The starting design was a 117-residue nanobody directed against a prophage protein from Campylobacter hyointestinalis. Residues are numbered sequentially along each chain, not by an antibody scheme.

Target: MFVLSQNKVNSFFFDDVISFFDNNDIRNASNIIIQGKSHLTHKIDFIISKSKTQNERLIKLINTPNKDNLKATLFTFNDLEDRVYNTDNIIIFNDNQKIVTDDLLEATKQYNIKSLLWSKKEDFKDYLAA

Starting nanobody: EVQLVESGGGLVQPGGSLRLSCAASGGFGEGTIMGWFRQAPGKEREFVAAIFPGYGRTAYADSVKGRFTISADNSKNTAYLQMNSLKPEDTAVYYCAKKDGFSLADWGQGTLVTVSS

This is the structural model for those sequences.
């Protein structure tokens, strides 16, 4: 059985992140399904395995930084909160299209989510590669 | 280096209560998470409860929700787990954990809780 996805939903941002990870030797697995404490399943865009110095990192991408997209991602990470001591929950915001407002950043802090800005990817590449 | 000292474990009858304490040598910052895990013999360590002291937000495992309450006293750098309506299946070594931002977590040595008639 062939499953063909509509290419209109494939964001250039996801492909840009894949290329960035590949070019900087950032080990990852993509499109991983994890069941949360609600018994709902969640799709995580990237997982980077733990190392001697870093936790496992669960990454969700937000291509359009707004409250609705953040709320959906917050639900996902909150449903995985029982993993918080072994994982870092990360959002990479595409801030090339829209400024990430302070209220969005404050909300991520309240849920213990590390906010990374795509425009500043050189600042976090070593963190993800570790 | 952060040191965590658990106390308050012991033997209690079913339906009883215990209060666990975890004193941390370091302070509670904005991104600090304090939590409790437990490990029964022959089982994997499992999450019990967490508190984000800077924001007051808490989380609980379904198996303890409504019976256990986590709290923190930021002035004493101490987290507490109030355990009520204890059941034999709550028998485990209880570990305190502290995570500061996105660093690796620090773990205590554990305190034994036995629920038995």
């Amino acid at each position: 059985m062939f499953v063909l996805s509509q290419n209109k939903v494939n964001s250039f941002f996801f492909d840009d992140v894949i290329s960035f990870f590949d070019n900087n030797d950032i080990r990852n697995a993509s499109n991983i399904i994890i069941q949360g404490k609600s018994h709902l399943t969640h799709k995580i865009d990237f997982i980077i395995s733990k190392s001697k110095t870093q936790n496992e990192r669960l990454i969700k991408l937000i291509n359009t930084p707004n409250k609705d997209n953040l709320k959906a991602t917050l639900f996902t990470f909150n449903d995985l909160e029982d993993r918080v001591y072994n994982t870092d929950n990360i959002i990479i915001f595409n801030d090339n299209q829209k400024i990430v407002t302070d209220d969005l950043l404050e909300a991520t802090k309240q849920y213990n989510i590390k906010s990374l800005l795509w425009s500043k990817k050189e600042d976090f590449k070593d963190y993800l590669a570790a | 280096e952060v040191q965590l000292v658990e106390s308050g474990g012991g033997l209690v009858q079913p339906g009883g209560s215990l209060r666990l304490s975890c004193a941390a040598s370091g302070g509670f910052g904005e991104g600090t998470i304090m939590g409790w895990f437990r490990q029964a013999p022959g089982k994997e360590r499992e999450f019990v409860a967490a508190i984000f002291p800077g924001y007051g937000r808490t989380a609980y495992a379904d198996s303890v929700k409504g019976r256990f309450t986590i709290s923190a006293d930021n002035s004493k750098n101490t987290a507490y787990l109030q355990m009520n309506s204890l059941k034999p299946e709550d028998t485990a070594v209880y570990y305190c954990a502290k995570k500061d931002g996105f660093s690796l977590a620090d773990w205590g040595q554990g305190t034994l809780v036995t629920v038995s008639s």

The nanobody sat across several target loops and the helices and strands beside them. CDR1 and framework residue F37 met target Y85, while CDR2 lay against the helical residues E81, K109 and Q110. CDR3 reached from target D88 and K114 to the loop at T53–N55. All structures and binding outcomes here came from computation, not measurement.

## Variant 1: G35Y/Y55F/F102W

The backbone of G35 had hydrogen-bonded to target Y85, Y55 had rested on target K109 and Q110, and F102 had lain against target D88 and N112–K114. Replacing them was expected to reduce affinity sharply. No reliable pose emerged, so crowding by the larger side chains at 35 and 102 was only a possible explanation.

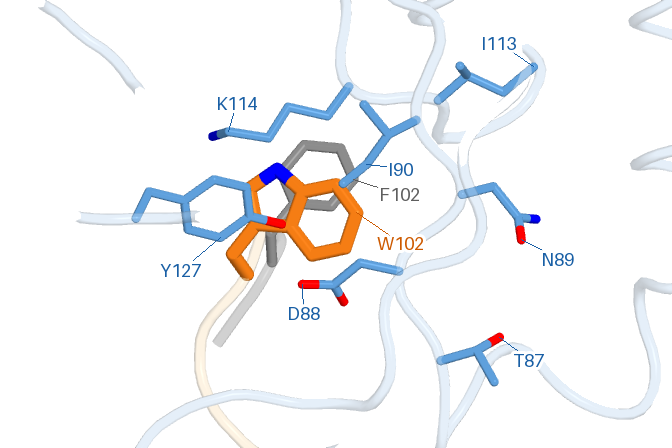
F102W overlaid on the parent's pose near target D88, I113 and K114, with the old side chain gray, the new one orange and target residues blue. The close-ups each come from a single predicted structure, whose polar contacts are dashed; the description keeps to bonds found in a majority of the models.

## Variant 2: G31F/A59I

G31 in CDR1 had only grazed target N112, and A59 in CDR2 had touched target E81. This pair was expected to enhance affinity, and the variant became the parent. F31 lay against target K109 and N112, I59 kept the E81 contact, and binder E30 gained a salt bridge to K109. The ring probably filled unused space along the lysine's hydrocarbon stem, though neither substitution was tested alone.

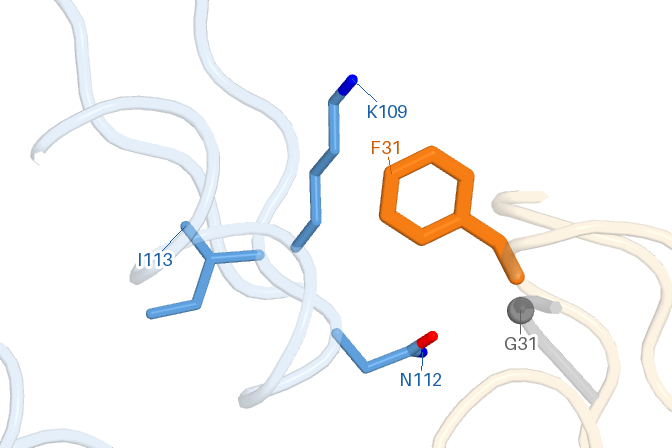
G31F with target K109, N112 and I113.

## Variant 3: G101Y/F102Y

In CDR3, G101 had no stable contact, while F102 touched target D88, N112–K114 and Y127. With tyrosine at both positions, affinity was expected to fall. Both rings met target K114, but Y102 left D88, N112 and I113, and binder R57 and K99 lost hydrogen bonds to the target backbone. The loop may have settled less well in this setting.

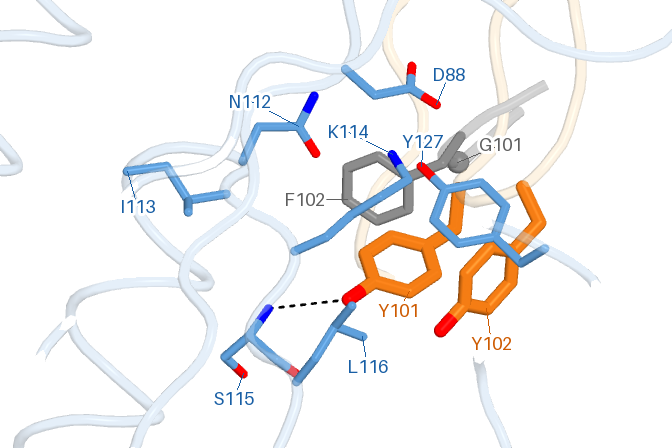
G101Y/F102Y with target D88, N112, K114 and Y127.

## Variant 4: Y55Q/L104Y

Y55 had covered target K109 and Q110, and L104 had nestled against the target's T53–N55 loop. A large reduction in affinity was expected, and the complex could not be modelled with confidence. Losing the ring at 55 or forcing one in at 104 might each have disturbed the fit.

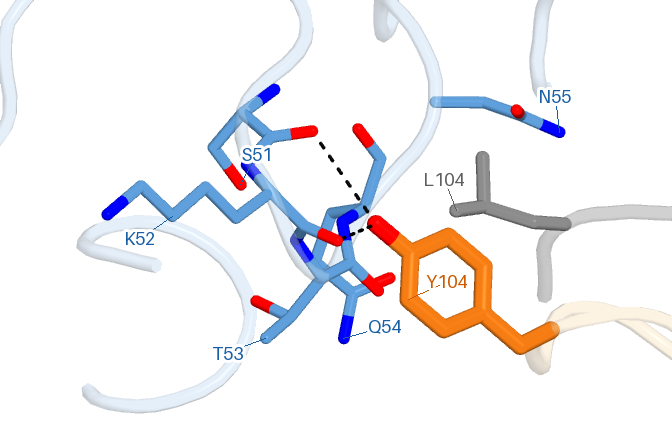
L104Y with the target loop from S51 to N55.

## Variant 5: A50Y/R57T/F102H

These substitutions affected A50, which brushed target Y85; R57, which formed a salt bridge with target E81 and contacted Q110 and Y111; and F102, which lay by target K114. They were expected to reduce affinity. The nanobody adopted a different pose, with Y50 on target F75, T57 disengaged and H102 bonded backbone to backbone with target Q110. Losing the charge pair may have encouraged the move.

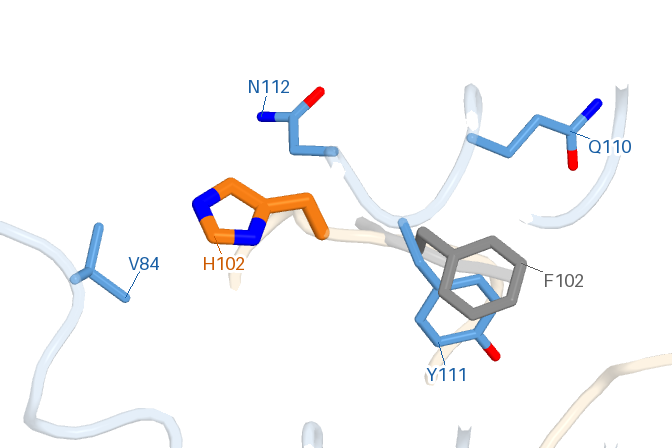
F102H near target Q110, Y111 and N112, with the parent overlaid on the variant's pose.

## Variant 6: F31G/Y55F/I59A/K99R

This variant restored the starting residues at 31 and 59, beside target K109 and E81, and removed the hydroxyl of Y55. It also replaced K99, the salt-bridge partner of target D88. Weaker affinity was expected. R99 reproduced the lysine's contacts, but G31, F55 and E30 all lost touch with target K109, suggesting that the cost lay in uncovering that residue.

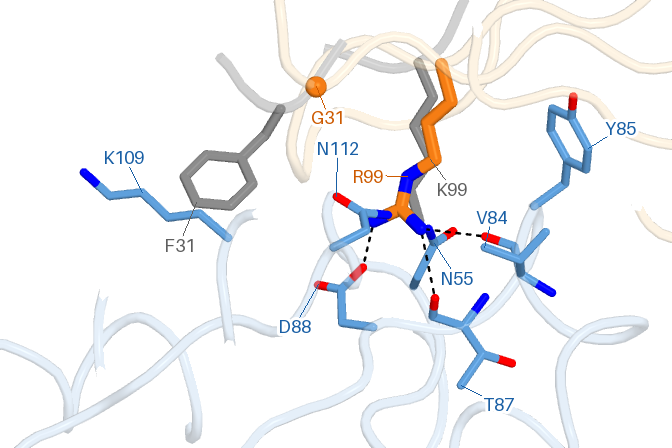
K99R and F31G with target Y85, D88, K109 and N112.

## Variant 7: I33T/R57L/K98P/S103T

I33 had contacted target Y85 and N112, R57 had paired with target E81, K98 had skimmed Y85, and the S103 backbone had bonded to target N55. The combination was expected to reduce affinity greatly and gave no dependable pose. Leucine cannot form a salt bridge and proline restricts the backbone, so there were several plausible causes.

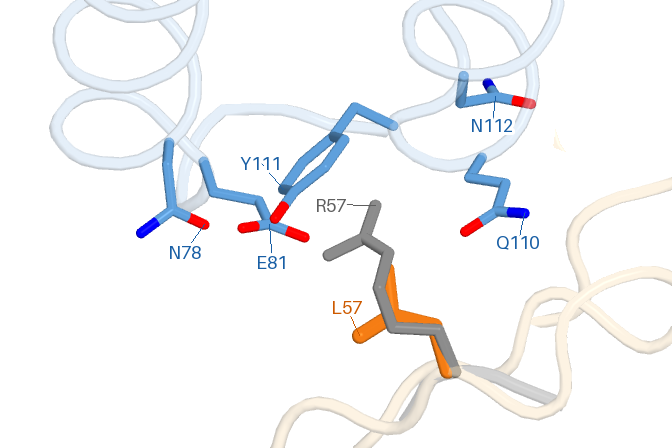
R57L overlaid on the parent's pose near target E81, Q110 and Y111.

## Variant 8: I59V/F102Y/L104V

I59 had sat on target E81, F102 by target K114 and Y127, and L104 along target T53–N55. Although chemically conservative, these substitutions were expected to lower affinity steeply. The pose was uncertain, leaving no contacts to explain why; valine may have been too short to reach the target loop.

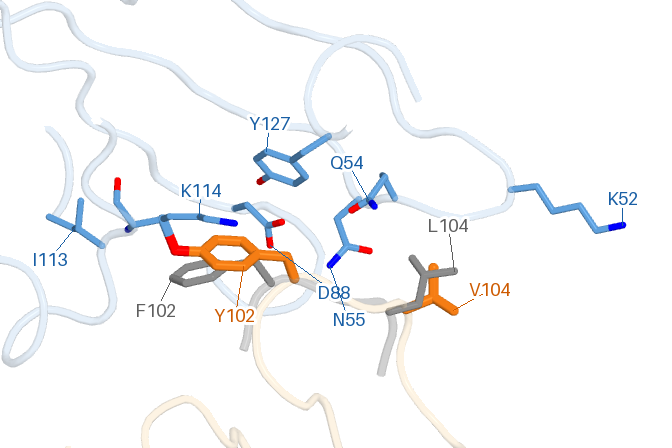
F102Y/L104V with target Q54, N55, K114 and Y127.

## Variant 9: F52N/G101Y/A105T

F52 had leaned on target V84 and N112, G101 still lacked a partner, and A105 had touched target Y85. Enhanced affinity was expected, making this the new parent. N52 hydrogen-bonded to target N112, and T105 to target N55 and the Y85 backbone. Y101 lay against target D88, N89 and K114 and bonded to the backbone of N89 and N112.

These polar contacts apparently outweighed the backbone hydrogen bonds lost by binder R57, A97 and K99. G101Y had also appeared in variant 3, so its value probably depended on the accompanying residues.

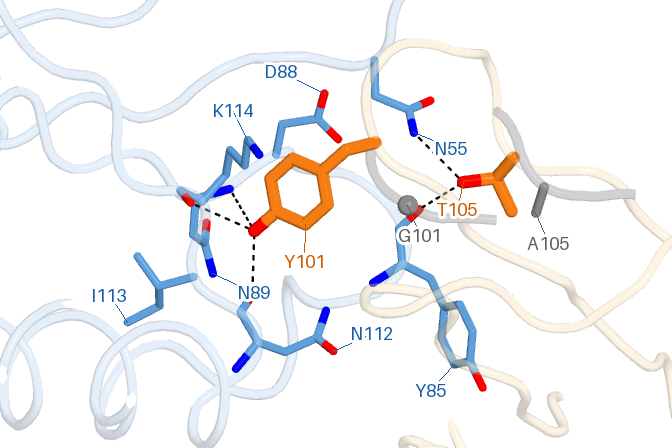
G101Y/A105T with target N55, Y85, D88, N89 and K114.

## Variant 10: G54A/T58R/A97M/F102Y

G54, T58 and A97 had no lasting target contacts. F102 touched target K114 and Y127, with its backbone bonded to Q54 and D88. Together the substitutions were expected to enhance affinity, and all were carried forward. M97 reached target Y85 as binder I33 left it, Y102 kept the phenylalanine's contacts, and A54 and R58 remained unengaged. Methionine's flexible, nonpolar chain suits an aromatic surface and may have helped, but its effect was not isolated.

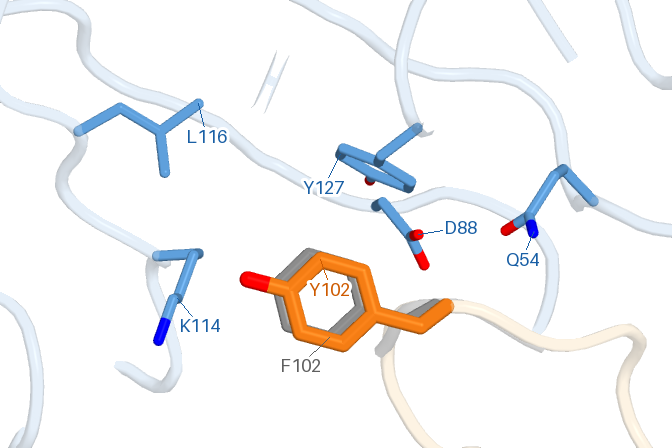
F102Y with target Q54, D88, K114 and Y127.

## Variant 11: F31R/Y101R/Y102D/L104N

The rings of F31, Y101 and Y102 had all met target K114, while L104 lined the target's K50–Q54 loop. Charged and polar replacements were expected to reduce affinity severely. No credible pose remained. The swaps removed much nonpolar surface, and arginines near target K114 could have added repulsion.

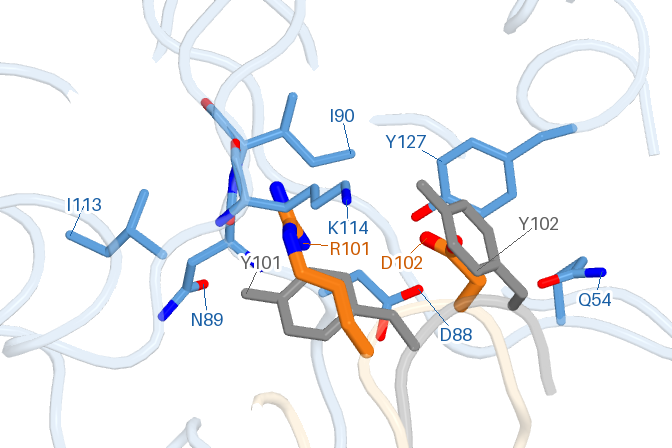
Y101R/Y102D overlaid on the parent's pose near target D88, K114 and Y127.

## Variant 12: I33L/K99N/L104F

I33 had contacted target V84 and N112, K99 had paired with target D88, and L104 had fitted against target K50 and K52–Q54. Affinity was expected to drop substantially, and the placement was unreliable. Asparagine lacks lysine's reach and charge, while phenylalanine may have been the wrong shape for the loop.

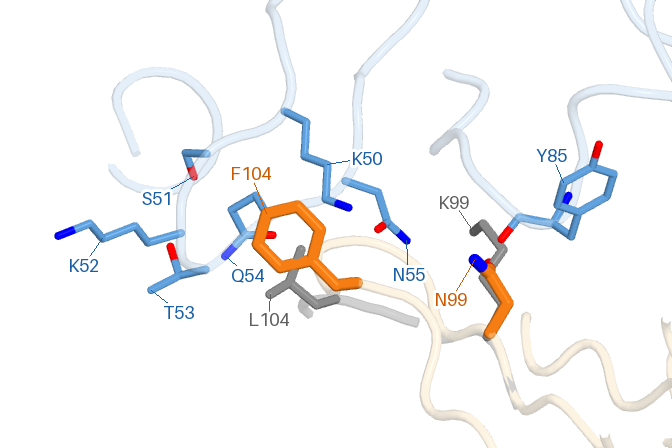
L104F/K99N overlaid on the parent's pose near target K50–N55 and Y85.

## Variant 13: E30Y/R57K/S103L

E30 and R57 had formed salt bridges with target K109 and E81, respectively, and the S103 backbone had bonded to target Q54 and N55. This set was expected to reduce affinity markedly. Without a trustworthy pose, the cause stayed open: tyrosine removed a charge, lysine changed a charge's geometry, and leucine added bulk to CDR3.

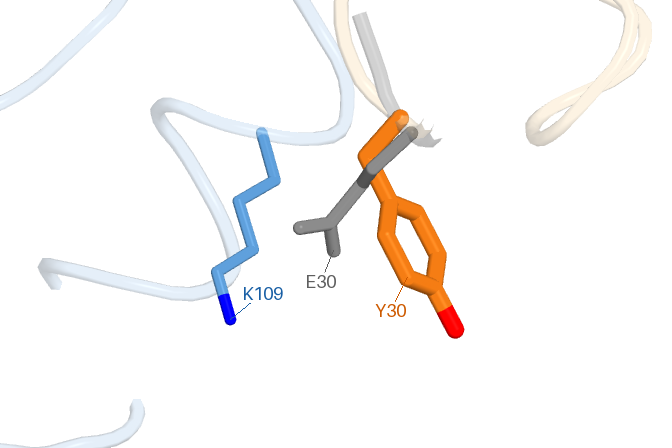
E30Y overlaid on the parent's pose beside target K109.

## Variant 14: F31V/Y55F/Y101S

F31 had spanned target K109 and N112–K114, Y55 had touched target K109 and Q110, and Y101 had bonded to the target backbone at N89, N112 and K114. Much lower affinity was expected, with no well-defined pose. Y55F had been compatible with a pose in variant 6, so shrinking the other rings seemed the likelier cause.

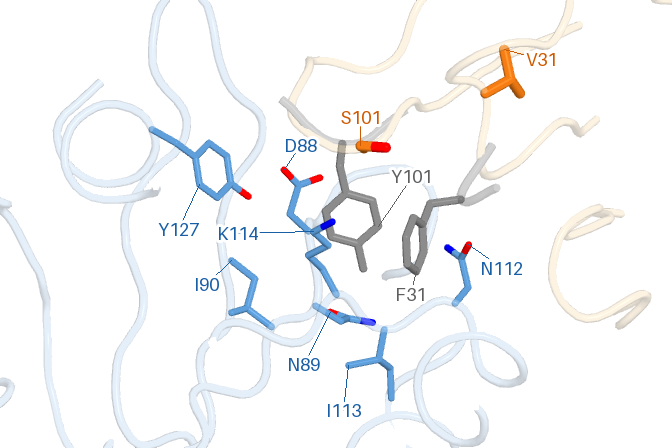
Y101S/F31V overlaid on the parent's pose near target D88, N89, N112 and K114.

## Variant 15: E30Y/R57N/Y101N

E30 and R57 had supplied the charge pairs with target K109 and E81, and Y101 had lain among target D88, N89 and K114. Their replacement was expected to reduce affinity strongly. Y30 merely brushed target N112, N101 hardly reached K114, and N57 bonded to the target Q110 backbone. That bond apparently could not offset the missing salt bridges and aromatic contact.

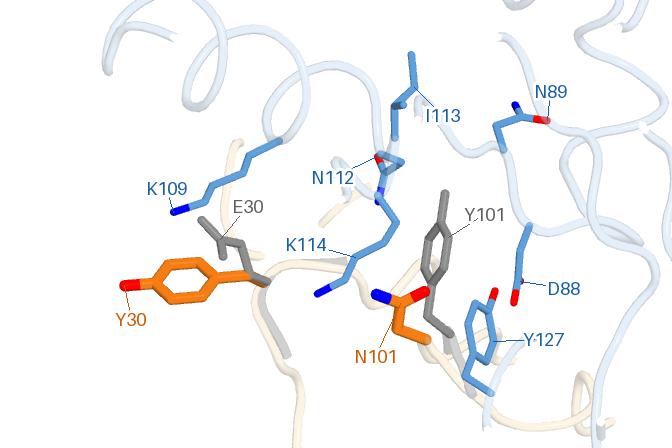
Y101N/E30Y with target D88, N89, K109 and K114.

## The resulting design

Variant 10 was the best overall, with a confidently modelled interface and far higher expected affinity than the start. It carried G31F/F52N/G54A/T58R/A59I/A97M/G101Y/F102Y/A105T.

Final nanobody: EVQLVESGGGLVQPGGSLRLSCAASGGFGEFTIMGWFRQAPGKEREFVAAINPAYGRRIYADSVKGRFTISADNSKNTAYLQMNSLKPEDTAVYYCMKKDYYSLTDWGQGTLVTVSS

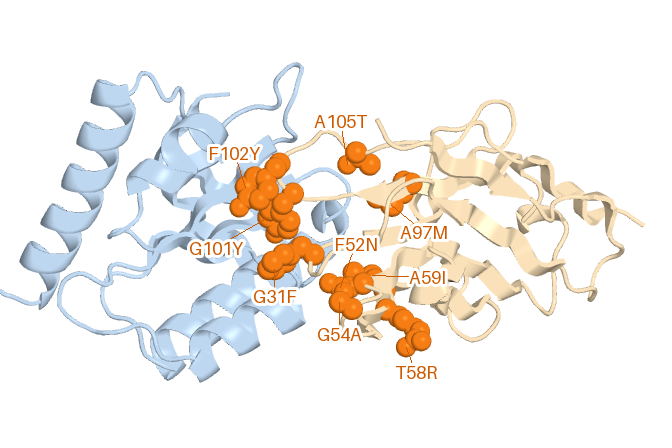
The final complex, with the target pale blue, the nanobody pale orange and substituted side chains as orange spheres.

## What the target asked of a binder

The predictions favored aromatic rings at binder positions 31, 55, 101 and 102, covering target K109–K114 and neighboring D88, N89 and Y127. Tyrosine at 101 also offered hydrogen bonding, whereas 102 accepted phenylalanine or tyrosine. Complementary charges bordered this surface: binder E30 faced target K109, R57 faced E81, and K99 faced D88, where arginine made the same contacts.

Nonpolar binder residues F37, F47 and M97 suited target Y85, with I33 against target V84. Small polar side chains, binder N52 and T105, suited target N112 and N55. Along the target's K50–N55 loop, the models favored leucine at 104 and the backbone hydrogen bonds of binder residues 102–105.

The predictions argued against removing the salt bridges, shrinking the rings at 31 and 101, or replacing L104, which fared badly with every residue tried. Because substitutions always came in groups, these preferences were inferred from combinations.